Researcher: How does an antibody grip a mostly helical surface where hydrophobic side chains lie among lysines, glutamates and glutamines? It has to cover the greasy parts without stranding the charges. The target is a transketolase-like pyrimidine-binding domain-containing protein.

Its sequence is: MMSHTNTQRHNSRARFFQGLIKLAEKDSSIILLTNDVGYSFVEKFAQLYPKQFLNCGIMEQTITGIAAGLALAGKKPYYYSMIPFVIMRNYEQLRNDILLQGLNVKLVAVQGGESYKFLGESHNMVCDDEDIKLLTHLPVDIYIPGEEGDVVEKTVEATYNIQKPAYIRL

The starting antibody Fv is: VH: EVQLVESGGGLVQPGGSLRLSCAASGYTFDDHWTNWVRQAPGKGLEWVGMISPLSGTTRYNQKFKDRFTISVDKSKNTLYLQMNSLRAEDTAVYYCARLSPSDIFMNSDYWGQGTLVTVSS VL: DIQMTQSPSSLSASVGDRVTITCRASKTIDEFLAWYQQKPGKAPKLLIYSASSLQSGVPSRFSGSGSGTDFTLTISSLQPEDFATYYCQQSYSIPLTFGQGTKVEIK

Backbone model:
């Protein structure tokens, strides 16, 4: 097995955006949302599709509400950020505004390159499946495509074709 | 076999206009952005702009935006570079080059052979 | 615009030598860098994308490394067919920009 650990992590993110770009080119209702301007792939998407991108600042609860509103208006929002910002800081809004309503929002979460303790020193991602455990009782389809790039692109296509909430961990 | 063939180059006077063509074959034309890159004699490469054949969306080097227009005819798998108000410094070989499919890295994986534009009085 | 500066502008080397070409960006471009080879009278050919990924059909003697602002193309054992000019290109932001080129001559 070829092991390029840093390259493989970037390849998963890159392959997600390669899949998203194919869709965004055909479907102007796709809207990429983020709370962080430091993601290089997000910034690249924004340069290519400026009318399909919203940087909402560091307001994860508000971003979740915006995604819900966009889905109600017939758009196809993708909220891309690190795991704690996609499902933890905003958990009540995510649960109530998106998941229990069955809205077509795609939650795309990445693991940080270095450890981050934004939720507190003792409880920040205490295990590899903490995100799954938080979501398992909620009406959301969970996709963990791993590091295989073809699987990542197929996941993007499959979830796009299903008008339901989905969580994609990259 | 992927092929890109440029045509339409030639000699033109300053202030004139010229339209270059890039005929694409051997791949799904709609799956790839395509860009124009030019190379002045003895000089390096300069990016002109790019177009999506699927949506018609264009992105330009602002240096050329007011004078150059990129367009596409999907029925012919052909893209065009319309060059107006030409100047001597526009003398170059003009290449079209395909971007890798849906590639956020925007890598030009196949190039045409180029067509020479000479702007001279 | 992001300026790309290549070094050296030209070099001469013998068959079998290890050749190193560098490229520096005027601001961070992460891994959004490609390397192209251009032989006299021909169109450029993609060698390396995403800073270090080898394009299909390119010999394994070519390799790329670096991230951020400093990048390197290495030819591990120079062959006669490697006589060419090499360009780096950033694709982090529009306009896409190229280095000025490095001419490699075989002794």
């Amino acid at each position: 097995m070829m092991s390029h650990t840093n390259t493989q992590r970037h390849n998963s993110r890159a392959r997600f955006f390669q899949g998203l770009i194919k869709l965004a080119e055909k479907d102007s209702s796709i809207i990429l949302l983020t709370n962080d301007v430091g993601y290089s792939f997000v910034e690249k998407f924004a340069q290519l599709y400026p009318k399909q991108f919203l940087n909402c600042g560091i307001m994860e609860q508000t971003i979740t509400g915006i995604a819900a509103g966009l889905a109600l208006a017939g758009k196809k929002p993708y909220y891309y950020s690190m795991i704690p910002f996609v499902i933890m800081r905003n958990y009540e809004q995510l649960r109530n505004d998106i998941l229990l309503q069955g809205l077509n929002v795609k939650l795309v979460a990445v693991q940080g390159g270095e450890s981050y303790k934004f939720l507190g020193e003792s409880h920040n991602m205490v295990c590899d499946d903490e995100d799954i455990k938080l979501l398992t009782h909620l009406p959301v389809d969970i996709y963990i495509p791993g590091e295989e790039g073809d699987v990542v692109e197929k996941t993007v296509e499959a979830t796009y074709n299903i008008q339901k909430p989905a969580y994609i961990r990259l | 076999e992927v092929q890109l063939v440029e045509s339409g180059g030639g000699l033109v006077q300053p202030g004139g206009s010229l339209r270059l063509s890039c005929a694409a074959s051997g791949y799904t034309f709609d799956d790839h952005w395509t860009n124009w890159v030019r190379q002045a004699p003895g000089k390096g490469l300069e990016w002109v702009g790019m177009i999506s054949p699927l949506s018609g969306t264009t992105r330009y080097n602002q240096k050329f935006k007011d004078r150059f227009t990129i367009s596409v005819d999907k029925s012919k798998n052909t893209l065009y570079l319309q060059m107006n108000s030409l100047r001597a410094e526009d003398t170059a070989v003009y290449y079209c080059a395909r971007l890798s499919p849906s590639d956020i890295f925007m890598n030009s994986d196949y190039w045409g052979q180029g067509t020479l534009v000479t702007v001279s009085s | 615009d992001i300026q790309m500066t290549q070094s050296p502008s030209s070099l001469s080397a013998s068959v079998g030598d290890r050749v190193t070409i560098t490229c520096r960006a005027s601001k961070t471009i992460d891994e959004f860098l490609a390397w192209y080879q251009q032989k006299p009278g021909k169109a450029p050919k993609l060698l390396i994308y995403s800073a270090s990924s080898l394009q299909s059909g390119v010999p394994s003697r070519f390799s790329g490394s670096g991230s951020g602002t400093d990048f390197t193309l290495t030819i591990s054992s120079l062959q006669p067919e490697d006589f060419a000019t090499y360009y780096c290109q950033q694709s982090y932001s529009i306009p896409l920009t190229f280095g000025q080129g490095t001419k490699v001559e075989i002794k």

Modeller: The structures and binding effects discussed here are all computed, not measured. Numbering runs sequentially along each chain, with no antibody scheme. Binder residues are labelled heavy or light; the rest are the target's.

In the starting model, heavy Ile104 and Phe105 in CDR-H3 cover a hydrophobic patch around the target's Phe41. Heavy Ser52 and Ser55 in CDR-H2 hydrogen-bond to its Glu25, while the light chain meets Ser40, Glu43, Lys44 and Gln47.

Researcher: The first trial puts lysine in place of heavy Ser52 and isoleucine in place of light Ser91, in CDR-L3. What happens?

Modeller: The calculation strongly disfavors the pair. Heavy Ser52 bonded to the target's Glu25, and light Ser91's backbone to Lys44, but the variant has no reliable placement. Either larger side chain might crowd the interface.

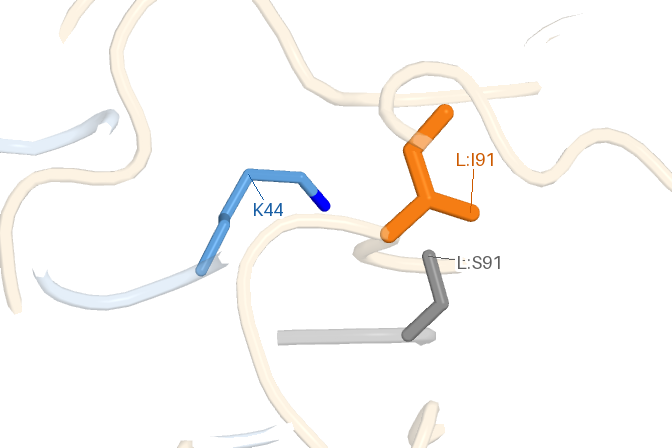
Isoleucine in place of light Ser91 near target Lys44, with the old side chain gray, the new one orange and target residues blue. Throughout, dashed lines are the polar contacts of just the one model drawn; the text follows the consensus of the predictions, so the two can differ.

Researcher: What about aspartate in place of light Ser93?

Modeller: It is predicted to impair binding greatly. The serine only grazed the target's Lys44 and Gln47, and the variant's position is uncertain. Those contacts don't explain the loss, though partly burying a carboxylate could be costly even near a lysine.

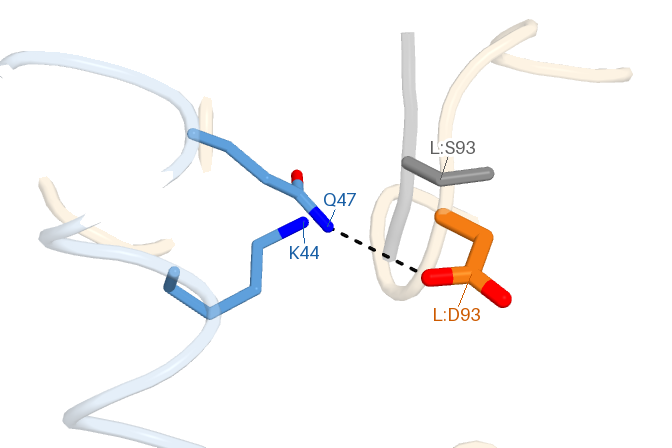
Aspartate in place of light Ser93, with target Lys44 and Gln47.

Researcher: And aspartate in place of light Ser91, with glycine in place of light Tyr92?

Modeller: The predicted effect is neutral, so the starting design stays. Aspartate keeps the backbone bond to the target's Lys44, while glycine gives up tyrosine's packing on Ser40 and hydrogen bond to Glu43. New heavy-chain contacts, including heavy Trp33 against the target's Leu48, may compensate.

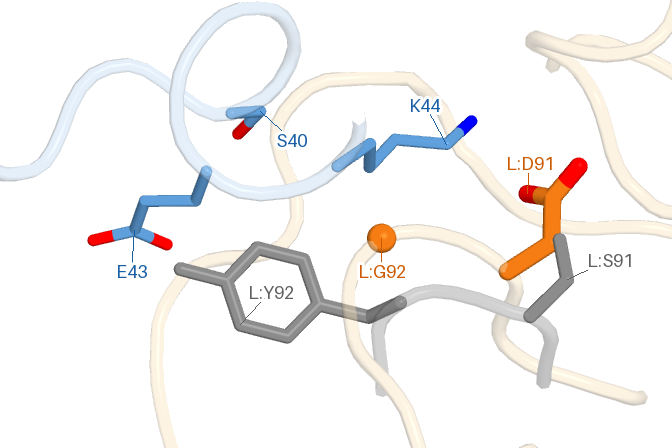
Aspartate in place of light Ser91 and glycine in place of light Tyr92, with target Ser40, Glu43 and Lys44.

Researcher: Next is glutamine in place of heavy Ser52, with aspartate in place of light Ser93.

Modeller: The predicted effect is strongly negative. No dependable model shows whether glutamine keeps serine's bond to the target's Glu25. The aspartate alone already fares very poorly, so this says little about glutamine.

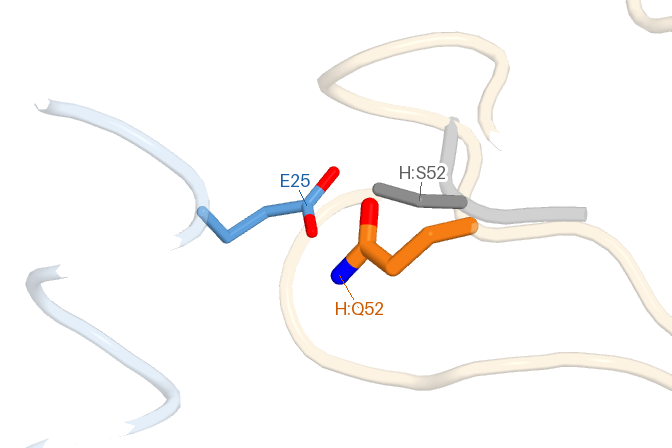
Glutamine in place of heavy Ser52, with target Glu25.

Researcher: How does lysine in place of light Tyr92 fare?

Modeller: It is disfavored by the calculation, and the complex becomes uncertain. Tyrosine lay against the target's Ser40 and bonded to Glu43. Lysine could in principle pair with that glutamate, but repulsion from neighboring Lys44 may matter more.

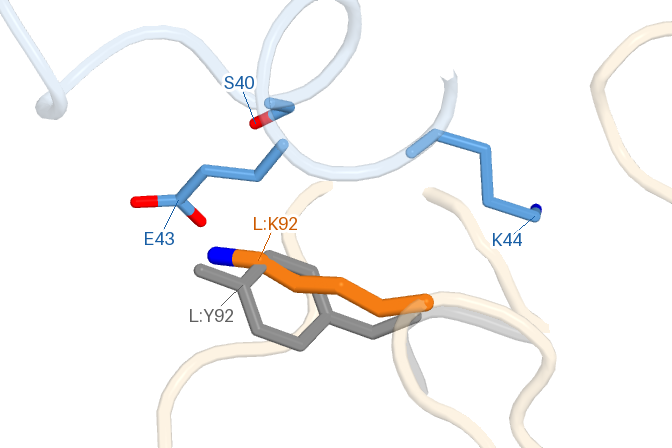
Lysine in place of light Tyr92, with target Ser40, Glu43 and Lys44.

Researcher: Then asparagine in place of heavy Ser55, with tryptophan in place of light Tyr92?

Modeller: Together they are predicted to impair binding severely. The original side chains bonded to the target's Glu25 and Glu43 respectively, and their replacements cannot be placed with confidence. Both add bulk, but neither can be singled out.

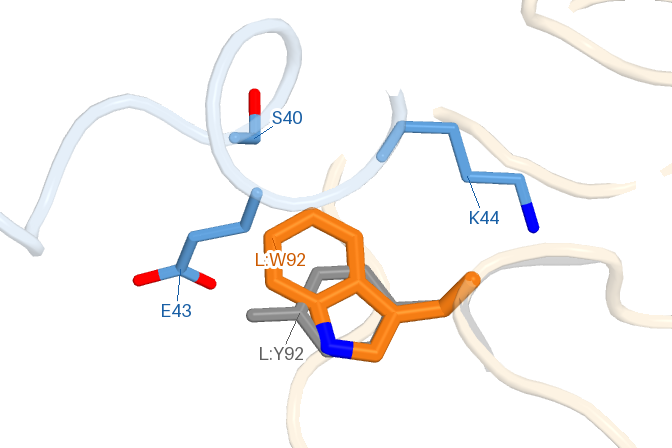
Tryptophan in place of light Tyr92, overlaid on the earlier complex with target Ser40, Glu43 and Lys44.

Researcher: What of leucine in place of heavy Ser55 and arginine in place of light Ser91?

Modeller: This trial is heavily disfavored by the calculation, with no trustworthy binding geometry. Leucine lacks the hydroxyl that bonded to the target's Glu25, and arginine brings positive charge to a position whose backbone bonded to Lys44. Either could be responsible.

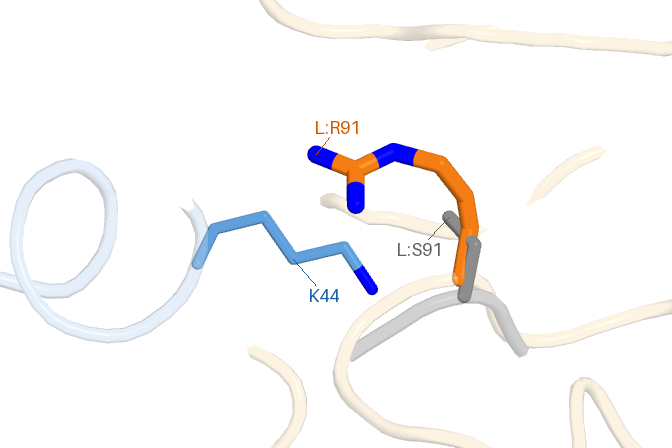
Arginine in place of light Ser91, overlaid on the earlier complex with target Lys44.

Researcher: And leucine in place of heavy Ser102, in CDR-H3?

Modeller: That is predicted to improve binding, and it becomes the running best. Serine hardly reached the target's Gln18 and Lys22, whereas leucine rests against Lys22. A lysine has a hydrocarbon stem beneath its charged tip, which probably offers leucine useful nonpolar surface.

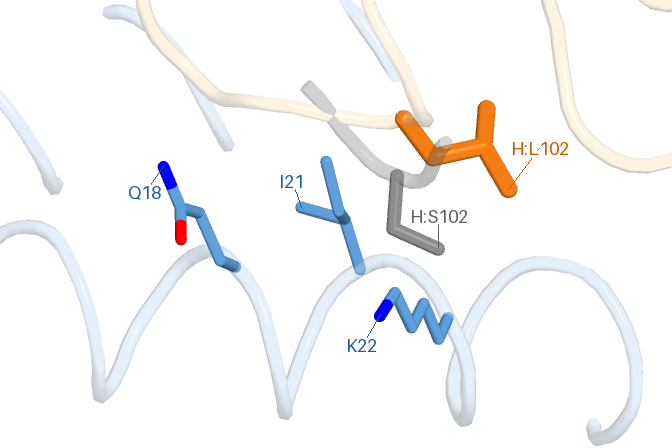
Leucine in place of heavy Ser102, with target Gln18, Ile21 and Lys22.

Researcher: On that design, what follows from asparagine in place of light Asp30 and isoleucine in place of light Phe32, both in CDR-L1?

Modeller: The predicted effect is negative. Asparagine preserves the hydrogen bond to the target's Ser40, but isoleucine reaches only Phe41, where the ring also covered Ser40 and Lys44. Heavy Ile104 loses the target's Phe17, heavy Phe105 loses Phe41, and light Tyr92 loses its Glu43 bond. The ring may brace this region, although its removal isn't isolated.

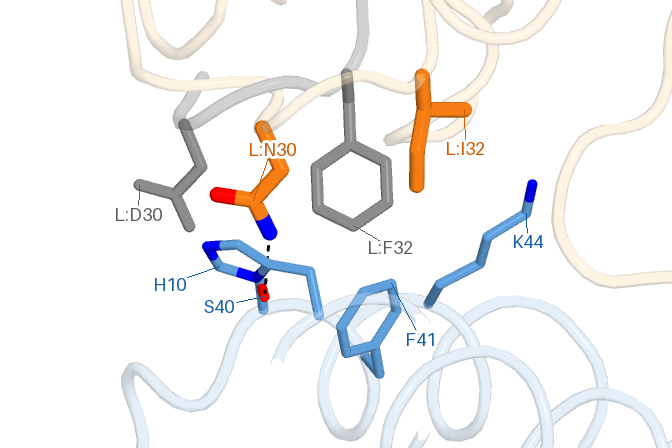
Asparagine in place of light Asp30 and isoleucine in place of light Phe32, with target His10, Ser40, Phe41 and Lys44.

Researcher: Suppose proline goes in place of heavy Phe105, and serine in place of light Asp30.

Modeller: The calculation disfavors that by a wide margin and leaves the docking unresolved. Phenylalanine covered the target's Ala14 and Phe41, and aspartate bonded to Ser40. Proline removes an aromatic surface and constrains the loop, a plausible cause, though serine may contribute.

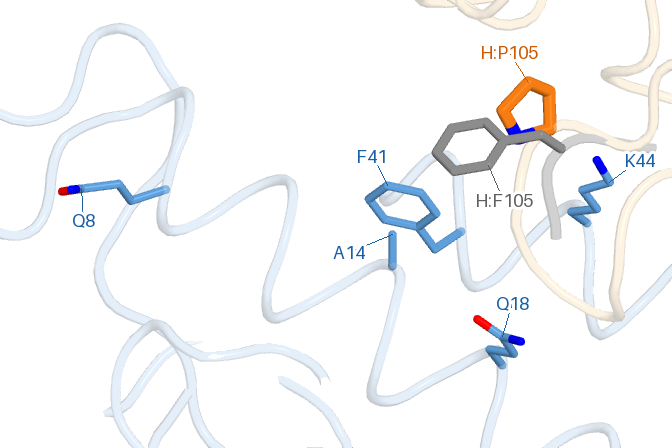
Proline in place of heavy Phe105, with target Gln8, Ala14, Gln18, Phe41 and Lys44.

Researcher: What about tryptophan in place of heavy Phe105, with aspartate in place of light Glu31?

Modeller: Predicted binding is about unchanged, so neither is kept. Tryptophan holds the target's Ala14 but loses Phe41, and aspartate brushes His10 where glutamate had no steady partner. Light Ser93 gains a bond to the target's Gln47, while light Phe32 slips off Lys44. A larger aromatic seems tolerated.

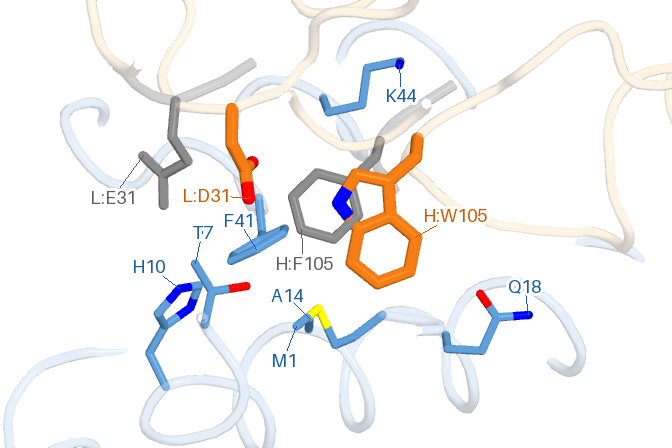
Tryptophan in place of heavy Phe105 and aspartate in place of light Glu31, with target residues including His10, Ala14 and Phe41.

Researcher: Now glycine in place of heavy Ser55, and isoleucine in place of light Ser93?

Modeller: The pair is strongly favored by the calculation and joins heavy Leu102 in the running best. Glycine bonds to the target's Glu25 through its backbone, replacing serine's side-chain bond. Isoleucine packs against Gln47, which serine only skimmed.

Heavy Asp31 in CDR-H1 also gains a salt bridge to the target's Lys22 and a backbone bond to Gln18, and heavy Ser52 packs against Glu25, though light Asp30 loses its Ser40 bond. Glycine may let the heavy chain settle closer, but the credit cannot be divided between the substitutions.

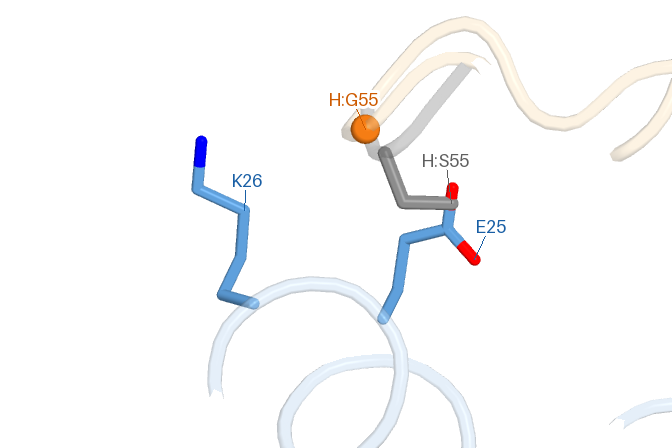
Glycine in place of heavy Ser55, with the earlier binder overlaid on the new complex near target Glu25 and Lys26.

Researcher: From there, what does asparagine in place of heavy Gly55 do, alongside leucine in place of light Ser52 in CDR-L2?

Modeller: The predicted effect is sharply negative. Asparagine bonds to both the side chain and backbone of the target's Glu25, yet heavy Asp31 loses Gln18 and Lys22, and heavy Trp33 loses Leu48. Light Asp30 regains its bond to the target's Ser40, suggesting the binder shifts. Light position 52 has no steady contact either way, so asparagine is the likelier cause, though unproven.

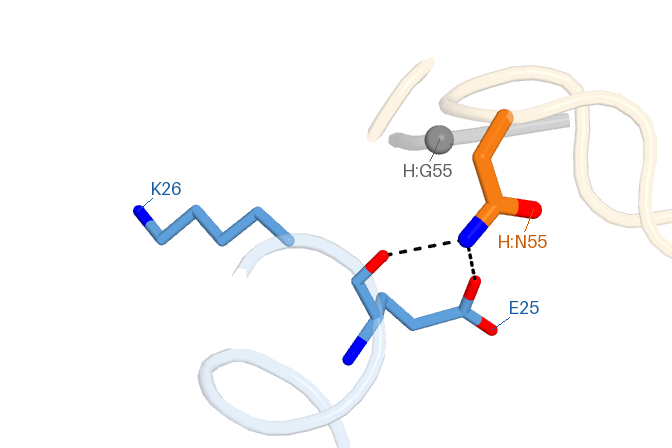
Asparagine in place of heavy Gly55, with target Glu25 and Lys26.

Researcher: And phenylalanine in place of light Tyr92?

Modeller: The calculation is essentially indifferent, and tyrosine stays. Phenylalanine keeps the packing on the target's Ser40 and Lys44, and the backbone bond to Lys44. It rests against Glu43 instead of hydrogen-bonding to it, so the hydroxyl appears dispensable.

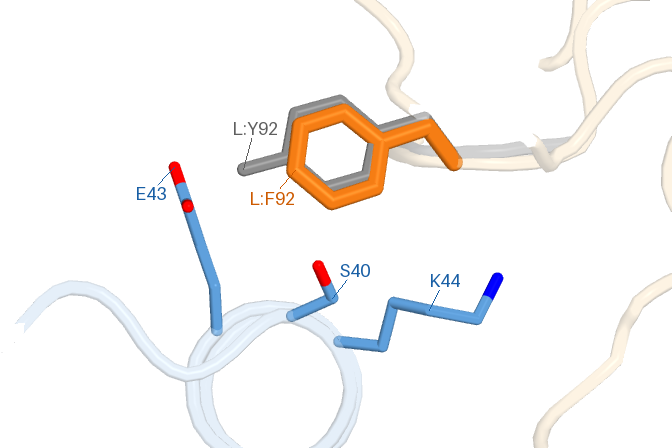
Phenylalanine in place of light Tyr92, with target Ser40, Glu43 and Lys44.

Researcher: How about tyrosine in place of heavy Gly55?

Modeller: It is predicted to impair binding substantially. Tyrosine exchanges glycine's backbone bond for packing on the target's Glu25 and Lys26 and a bond to Lys26's backbone. Meanwhile heavy Asp31 again loses the target's Gln18 and Lys22, and heavy Trp33 loses Tyr49. With this substitution isolated, bulk here seems to cost more elsewhere than it gains locally.

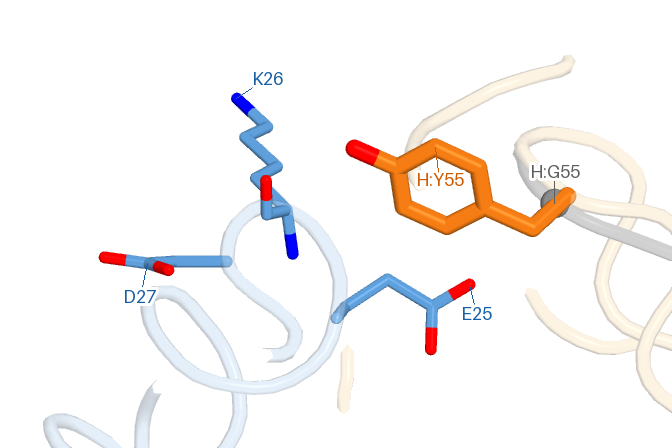
Tyrosine in place of heavy Gly55, with the earlier binder overlaid on the new complex near target Glu25, Lys26 and Asp27.

Researcher: What happens with aspartate in place of heavy Ile104 and isoleucine in place of light Ser53?

Modeller: The calculation disfavors them. Heavy Ile104 nestled among the target's Ala14, Phe17, Ile21, Phe41, Lys44 and Phe45, whereas aspartate offers only a salt bridge to Lys44. Heavy Leu102 also loses the target's Ala14. Light Ser53 scarcely met Asn6, and its replacement has no steady contact. Lost hydrophobic burial is the likely explanation, though the substitutions aren't separated.

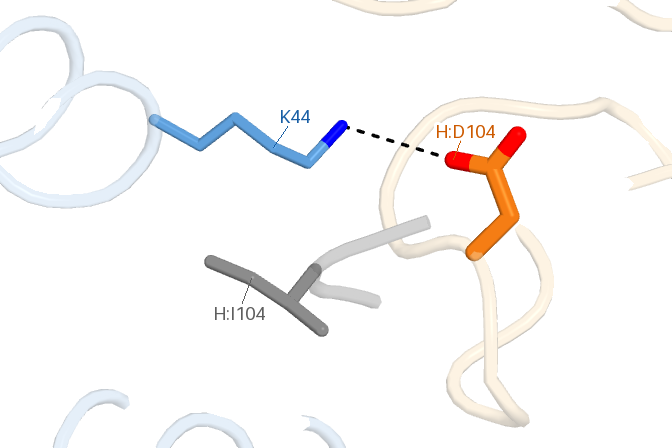
Aspartate in place of heavy Ile104, with the earlier binder overlaid on the new complex near target Lys44.

Researcher: Which design comes out best overall?

Modeller: The one with leucine in place of heavy Ser102, glycine in place of heavy Ser55 and isoleucine in place of light Ser93. It is predicted to bind far better than the start, with a confidently modelled interface.

Its sequence is: VH: EVQLVESGGGLVQPGGSLRLSCAASGYTFDDHWTNWVRQAPGKGLEWVGMISPLGGTTRYNQKFKDRFTISVDKSKNTLYLQMNSLRAEDTAVYYCARLSPLDIFMNSDYWGQGTLVTVSS VL: DIQMTQSPSSLSASVGDRVTITCRASKTIDEFLAWYQQKPGKAPKLLIYSASSLQSGVPSRFSGSGSGTDFTLTISSLQPEDFATYYCQQSYIIPLTFGQGTKVEIK

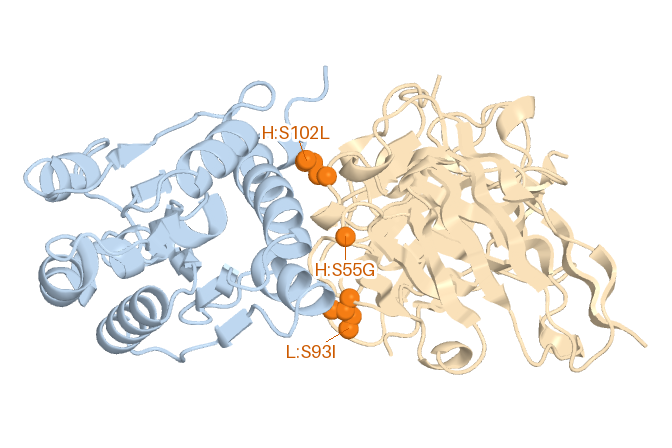
The whole final complex, with the target pale blue, the binder pale orange and side chains that differ from the start as orange spheres.

Researcher: So what does this target want from a binder?

Modeller: The predictions favor a hydrophobic CDR-H3, with heavy Ile104 in the patch around the target's Phe17, Ile21, Phe41 and Phe45, and an aromatic at heavy 105. Heavy Leu102 extends that cover, finally lying against the target's Ala14, Arg15 and Gln18.

Beside the target's Glu25, they favor glycine at heavy 55, with heavy Ser52, Gly56 and Thr57 adding hydrogen bonds and heavy Asp31 pairing with the target's Lys22. On the light chain, they favor Phe32 over the target's Ser40, Phe41 and Lys44, and isoleucine at light 93 against Gln47. Either tyrosine or phenylalanine serves at light 92.

They argue against bulk at heavy 55, lysine at light 92 and aspartate at light 93. Less certainly, since these come paired with other substitutions, they discourage large residues at heavy 52 or light 91, aspartate at heavy 104 and proline at heavy 105. In these models, a new hydrogen bond or salt bridge is a poor trade when it disturbs the surrounding fit.